# Mutating a nanobody against the bacterial regulator of nucleoside diphosphate kinase

The starting design is a 126-residue nanobody (VHH), modelled in complex with its target, the bacterial regulator of nucleoside diphosphate kinase. Every structure and effect described here comes from computational prediction, not measurement.

Target sequence: MYASTVKKLHDLSAIHLGEGDLERLREVVDRHAAGRDAAAAAQLEAELDRAVILPAGALPRDLVAMGSRVVFEDETGKRRDVQLVYPWEADPPRGRISVLAPVGAALLGLSVGQSIDWPLPGGRNAALTIVAVAQDGGSNDMNPLAD

Starting design: EVQLVESGGGVVQPGGSLRLSCAASGFTLSTSSTYWYRQAAGIERELIASISRGGYTDYVKSVKGRFTISRDNSENTMYLQMNSLRAEDTGLYYCAKSKYDYDANFVVAKSLMDYWGQGTLVTVSS

Computed backbone of the complex, before any changes:
Amino acid sequence: MYASTVKKLHDLSAIHLGEGDLERLREVVDRHAAGRDAAAAAQLEAELDRAVILPAGALPRDLVAMGSRVVFEDETGKRRDVQLVYPWEADPPRGRISVLAPVGAALLGLSVGQSIDWPLPGGRNAALTIVAVAQDGGSNDMNPLAD
Amino acid sequence: EVQLVESGGGVVQPGGSLRLSCAASGFTLSTSSTYWYRQAAGIERELIASISRGGYTDYVKSVKGRFTISRDNSENTMYLQMNSLRAEDTGLYYCAKSKYDYDANFVVAKSLMDYWGQGTLVTVSS
């Protein structure tokens, strides 16, 4: 279920996307236009139709894009770490969340510091805040030797 | 028992330089990601520079090329060398740390900063 999201502060009407992500997300919409994910695909299509398209490497670093690792907090301060992926890459037990799943759809295009409300079964909402984002590529990986 | 203490602020003319210090205790700087923030009057604290546990540094556009972050591991102290200072650099400067360390390629929210120093005031005036 796509979460009914009111982007926190300074409401923006369009998400920002890279060119490669746009192409692949259009394919996702086309492939899933019917079936159980049709409503999610239609919502994604609406977002893509009004998205601002940027060249590779021009996305703000704090933006959630396809492939991003995202850390978010619920209102109790509990943190979760997921990666936003295409549907064929989904692996929820390993934290790889499809862009068509409610969590993934809500995350695409948000920035660090923004929050969403997720509807829960039973009519309750969970407030989730994005607290860290890592995009693929463009980073310098000076990882210390592990362990 | 994590503590961060800033020092080195002061009054300086435009074009001048200052070096800020952040003395750390209760943790080891060289194995932690740490951050410099500043707060101008009437504005929220903003991140200006970071140094990762692996030593990778990053800067916001407005200070890149003018400010340099570094560490002295033997003194467990982080520094911010500020050159070519401008009036808009006026503000309180804070060092900060999260309970959790993230890889260098993460952008991390201000709300994740669990420990803050008291701040040191930098005034750039002509």

Residues are numbered sequentially along each chain, without an antibody numbering scheme.

The binder meets the target mainly through CDR3. Its Val107 and Ala109 form backbone-to-backbone hydrogen bonds with target Val133 and Val131, much as neighbouring strands do in a sheet. Nearby, binder Tyr102 and Phe106 lie on the target's strands, while Tyr100 and Leu112 rest against target Arg79. From CDR2, Asp58 forms a salt bridge with target Arg61, and Tyr56 leans on target Met142.

## D103S

The first mutant replaces Asp103, a CDR3 residue with no steady target contact, with a small, neutral serine. Introduced into the binder, D103S gives a predicted affinity that is compromised.

The mutant cannot be placed reliably on the target, so its contacts offer no explanation. The negative charge may matter near this arginine-rich surface. The starting design stays.

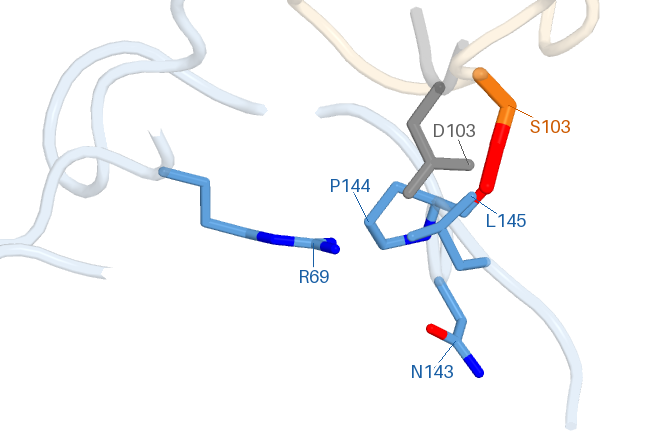
D103S, with the old side chain in gray, the new one in orange, and target Arg69, Asn143, Pro144 and Leu145 in blue. Throughout, dashed lines are the polar contacts of just the one model drawn; the description keeps to bonds found in a majority of the models.

## Y102N/D103A

Binder Tyr102, which covers target Val71 and Ala132, becomes asparagine, and its neighbour Asp103 becomes alanine. The short version for Y102N/D103A: binding is predicted to be worse.

The modelled pose is too uncertain to show new contacts. A short amide is plausibly a poor substitute for a ring on a nonpolar patch, though the loss of the aspartate could also account for the result. Neither mutation is kept.

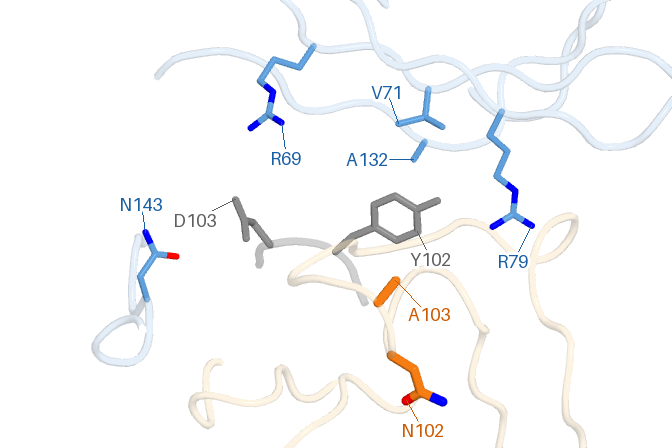
Y102N/D103A laid onto the earlier design's pose, near target Arg69, Val71, Arg79 and Ala132.

## Y102R/D103I

Here arginine replaces binder Tyr102 over target Val71 and Ala132, and isoleucine replaces Asp103. Y102R/D103I leaves the binder's predicted hold on the target looser than that of the starting design, which remains the best design so far.

Again no dependable pose emerges. Adding a positive charge while removing a negative one may be unfavorable near target Arg69 and Arg79, but the two effects cannot be separated.

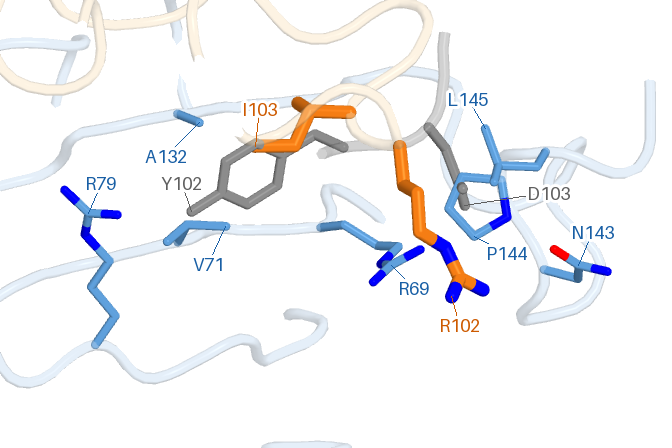
Y102R/D103I, with target Arg69, Val71, Arg79 and Ala132.

## N105G/A109R

In CDR3, Asn105, which touches target Ser139, becomes glycine. Ala109, which both rests on target Val131 and pairs with its backbone, becomes arginine. Under N105G/A109R, the computed affinity moves downward.

The mutant's position is unresolved. A long, charged side chain might be hard to fit where the two backbones meet, although either mutation could be responsible. The pair is set aside.

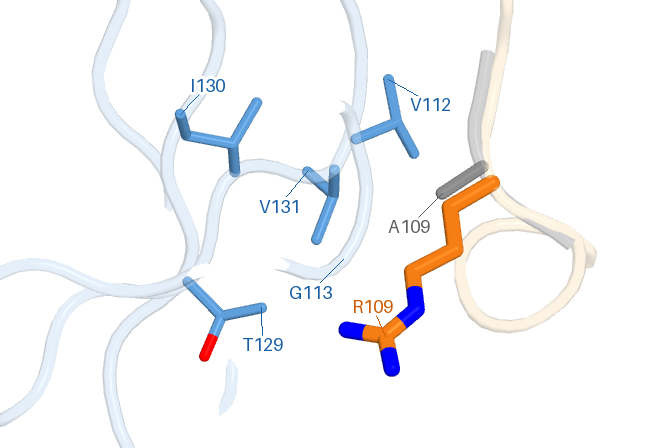
A109R, with target Val112, Thr129, Ile130 and Val131.

## N105E

This mutant changes only binder Asn105, trading the amide beside target Ser139 for a longer, acidic side chain. Compared with the best design so far, N105E produces looser predicted binding.

There is no trustworthy pose to inspect. Glutamate's length or charge may suit this spot poorly, and extra negative charge evidently does not help everywhere in CDR3. The starting design is retained.

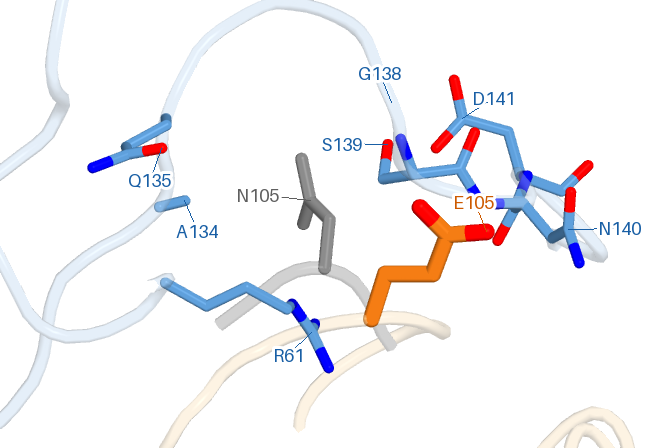
N105E laid onto the earlier design's pose, near target Arg61, Ala134, Ser139 and Asp141.

## D58R/F106E

Asp58 in CDR2, the salt-bridge partner of target Arg61, becomes arginine. Phe106 in CDR3, which lies across target Arg69, Ala132, Val133 and Ala134, becomes glutamate. Applied to this binder, D58R/F106E is predicted to yield a looser binder of the target.

The new contacts are uncertain, but chemistry suggests two liabilities. One mutation sets a positive charge opposite another, and the other puts a carboxylate on a largely nonpolar surface. Both are dropped.

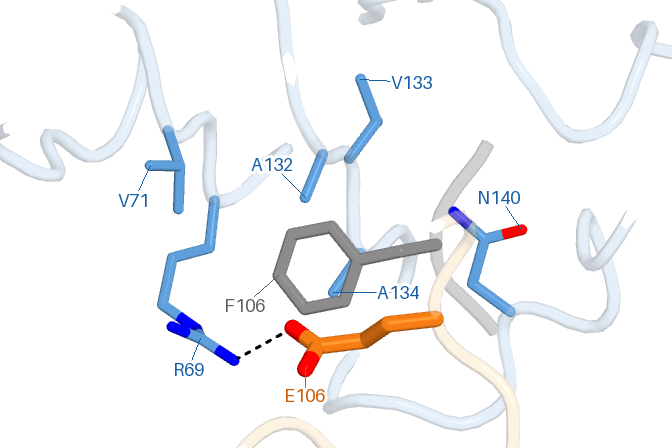
F106E, with target Arg69, Val71, Ala132, Val133 and Ala134.

## N105G/M113I

Glycine replaces binder Asn105 beside target Ser139, this time with isoleucine replacing Met113, a CDR3 residue lacking a consistent target contact. Introduced together, N105G/M113I gives a reduced predicted affinity, so the starting design stands.

The prediction does not settle on a pose. A branched side chain at 113 could disturb the base of the loop, but this mutant cannot show which mutation carries the cost.

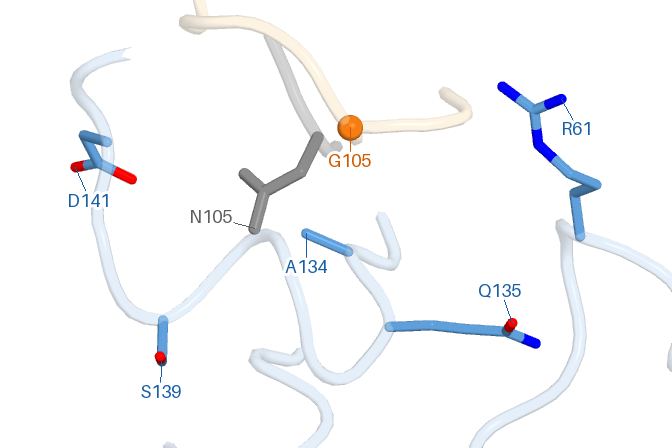
N105G, with target Arg61, Ala134, Gln135 and Ser139.

## G54N/L112A

Gly54 in CDR2, which has no steady target contact, becomes asparagine. Leu112 in CDR3, which presses against target Arg79 and Val131, shrinks to alanine. The short version for G54N/L112A: far better predicted binding. This mutant becomes the best design so far.

Binder Asn54 makes no steady contact either, but the backbone of Ala112 now hydrogen-bonds to target Arg79. Binder Ser98 gains a hydrogen bond to the same arginine, while Tyr100 stops resting on it and hydrogen-bonds to target Asp81.

Removing the leucine's bulk may let Arg79 reach polar partners, an example of how a smaller side chain can improve a fit. The contacts point toward L112A, but neither mutation is tested alone, so the credit belongs to the pair.

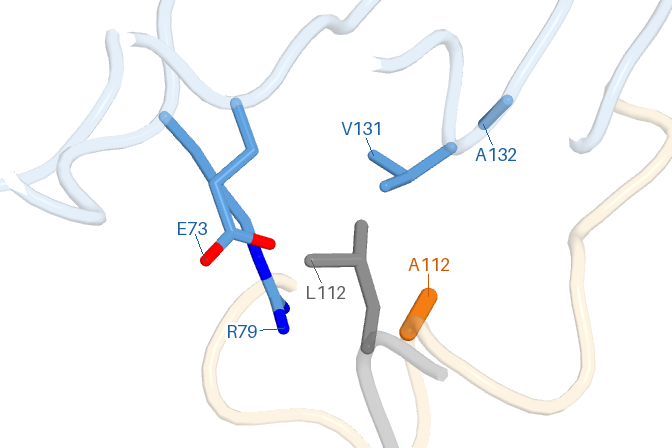
L112A, with target Glu73, Arg79, Val131 and Ala132.

## N105G

With G54N/L112A in place, binder Asn105 only grazes target Arg61, Val133, Ala134 and Asp136. It now becomes glycine on its own. N105G leaves the modelled hold on the target tighter than in the best design so far, and is carried forward.

Gly105 brushes target Arg61, Val133 and Ala134, so no new contact explains the gain. Glycine may allow a backbone turn that seats binder Phe106 and Val107 more comfortably. The two earlier mutants containing N105G may have suffered from their other mutations, or glycine may help only alongside G54N/L112A.

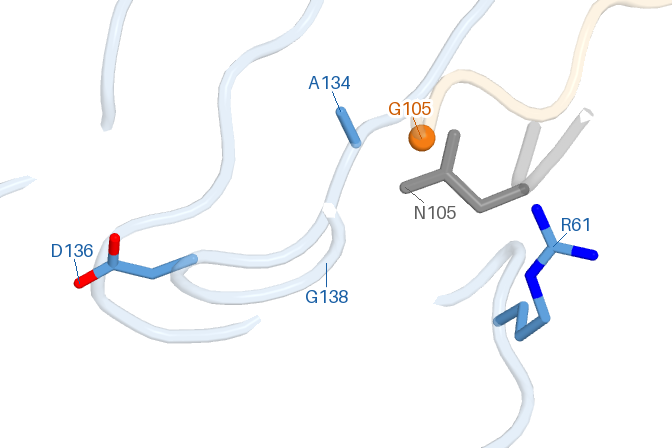
N105G, with target Arg61, Ala134, Asp136 and Gly138.

## Y56F

Tyr56 in CDR2 sits against Met142 and Pro144 in a target loop, and phenylalanine removes only its hydroxyl. Under Y56F, the predicted affinity does not move appreciably.

Phe56 keeps no steady contact with the target, which suggests that this packing contributes little overall. With no clear gain, tyrosine stays.

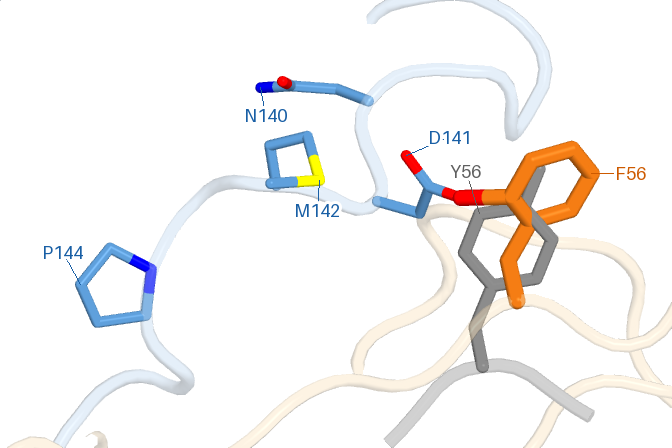
Y56F, with target Asn140, Asp141, Met142 and Pro144.

## Y102T

Binder Tyr102 still covers target Val71 and Ala132, and here it alone changes, to threonine. Compared with the best design so far, Y102T produces far looser predicted binding and is discarded.

Thr102 has no lasting target contact, the binder shifts, and its Phe106 loses touch with target Val71. Threonine is probably too short to cover the patch, and the tyrosine ring may also help position Phe106. This reading agrees with both earlier mutants that replace Tyr102.

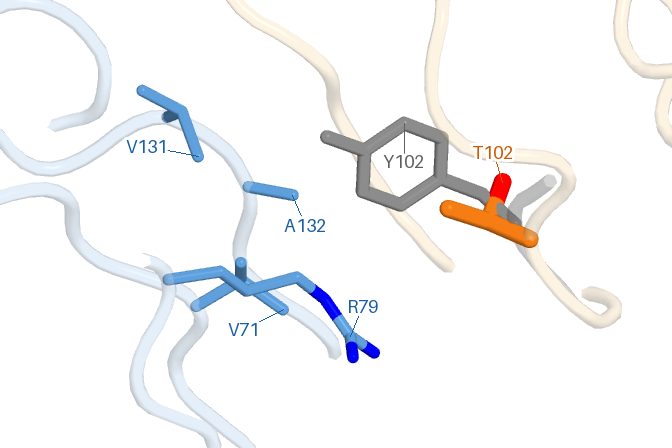
Y102T, with target Val71, Arg79, Val131 and Ala132.

## R53S/G105N

Arg53 in CDR2, with no steady target contact, becomes serine. Binder Gly105, lightly touching target Arg61, Val133 and Ala134, reverts to asparagine. Applied to this design, R53S/G105N yields what is predicted to be a looser binder.

Ser53 finds no regular partner, and Asn105 adds only glancing contacts with target Asp136 and Gly138. The pose moves, and binder Val108 comes away from target Ala132. Undoing the favorable glycine is a plausible cause, though R53S may contribute. Neither mutation is adopted.

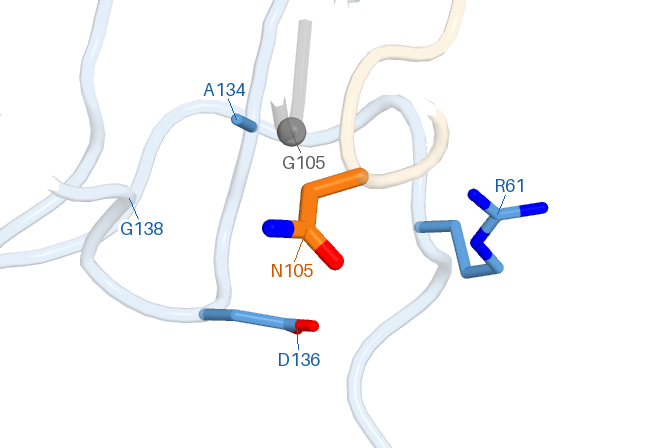
G105N, with target Arg61, Ala134, Asp136 and Gly138.

## G55R/V107S

Gly55 in CDR2, which skims target Pro144 and Leu145, becomes arginine. Val107 in CDR3, which nestles against target Arg61 and Asp62 and pairs with the backbone of Val133, becomes serine. Introduced into the binder, G55R/V107S gives a lower computed affinity and is not kept.

Arg55 makes no stable contact. Ser107 retains the Val133 bond and the Asp62 contact, and hydrogen-bonds to the backbone of target Arg61. Elsewhere, binder Tyr100 loses its packing against target Asp81. The new hydrogen bond may not repay the loss of valine's nonpolar bulk, or the arginine may carry its own cost.

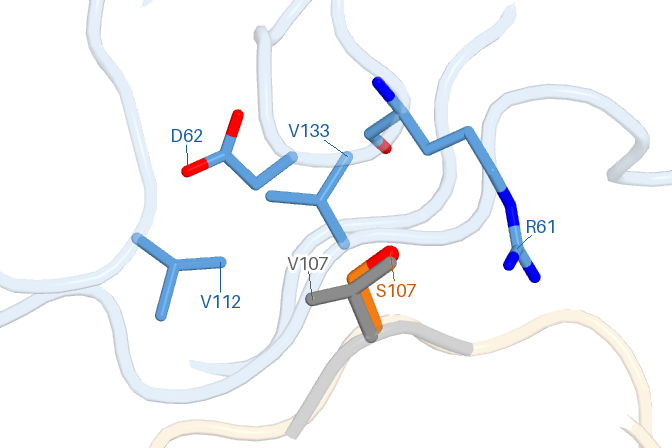
V107S, with target Arg61, Asp62, Val112 and Val133.

## D103E

In the best design so far, binder Asp103 forms a salt bridge with target Arg69. Glutamate keeps the charge and adds one methylene. The short version for D103E: likely no change in predicted binding, so aspartate remains.

Glu103 makes the same salt bridge. Charge seems to matter more than exact length here, which fits the poorer results of mutants carrying serine, alanine or isoleucine, although those come from the starting design.

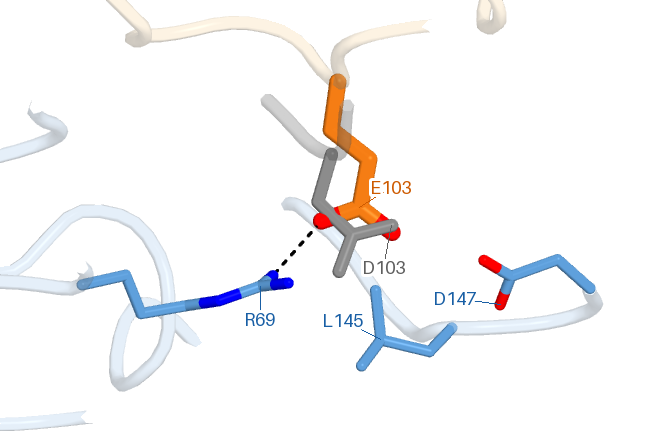
D103E, with target Arg69, Leu145 and Asp147.

## V107A/V108L

Binder Val107, lying against target Arg61 and Asp62 and bonded to the Val133 backbone, shrinks to alanine. Its neighbour Val108, on target Ala132, grows to leucine. V107A/V108L leaves the predicted hold on the target far looser than in the best design so far, and both valines stay.

The new residues keep the same partners, but the binder repositions, gaining hydrogen bonds to target Arg79 from Tyr102 and the backbone of Ser111. These contacts do not explain the large loss. One possibility is that beta-branched valines favor the extended backbone needed for strand pairing and fit this surface more closely.

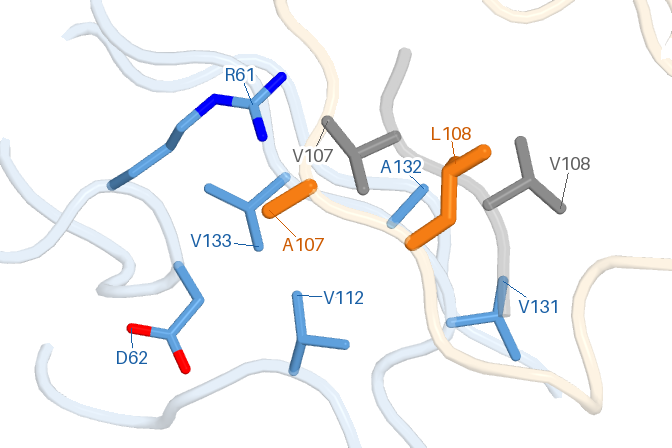
V107A/V108L, with target Arg61, Asp62, Ala132 and Val133.

## The final design: G54N/N105G/L112A

The best design overall carries G54N/N105G/L112A. It is predicted to bind far better than the starting design, and its interface is modelled with confidence.

Final design: EVQLVESGGGVVQPGGSLRLSCAASGFTLSTSSTYWYRQAAGIERELIASISRNGYTDYVKSVKGRFTISRDNSENTMYLQMNSLRAEDTGLYYCAKSKYDYDAGFVVAKSAMDYWGQGTLVTVSS

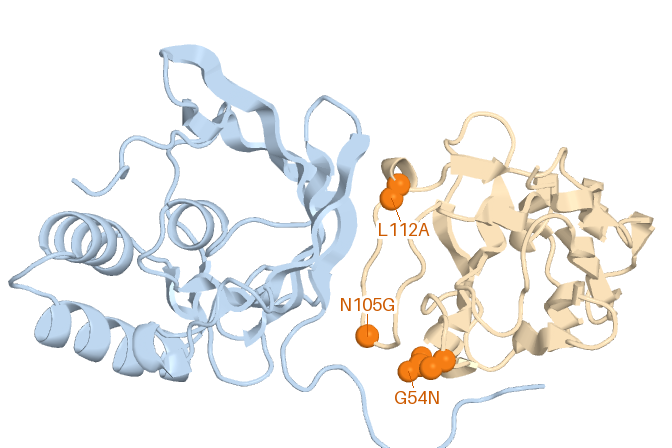
The whole final complex, with the target in pale blue, the binder in pale orange, and the side chains that differ from the start as orange spheres.

## What this target wants from a binder

The predictions favor a CDR3 that pairs with target Val131 and Val133 through the backbone of binder positions 109 and 107. Valines at 107 and 108 and alanine at 109 fare best, though each is changed only in a double mutant. Aromatic rings at binder 102 and 106 cover the patch around target Val71 and Ala132, with the clearest evidence for Tyr102.

Around that core, the target's arginines appear to want acidic or polar partners. Target Arg69 accepts aspartate or glutamate at binder 103, and target Arg61 pairs with binder Asp58. Target Arg79 is met by binder Ser98, Asp114 and the backbone of Ala112, while binder Tyr100 hydrogen-bonds to target Asp81. The predictions favor a small alanine at 112, introduced together with Asn54, and in that setting glycine at 105. Position 56 tolerates either tyrosine or phenylalanine.

The predictions argue against replacing the ring at 102, neutralizing 103, placing glutamate at 105, or reshaping the valine pair. Every mutant that adds an arginine also fares worse, though always with a second mutation present. Added hydrogen bonds are no guarantee of better predicted binding, especially when the central hydrophobic side chains change with them.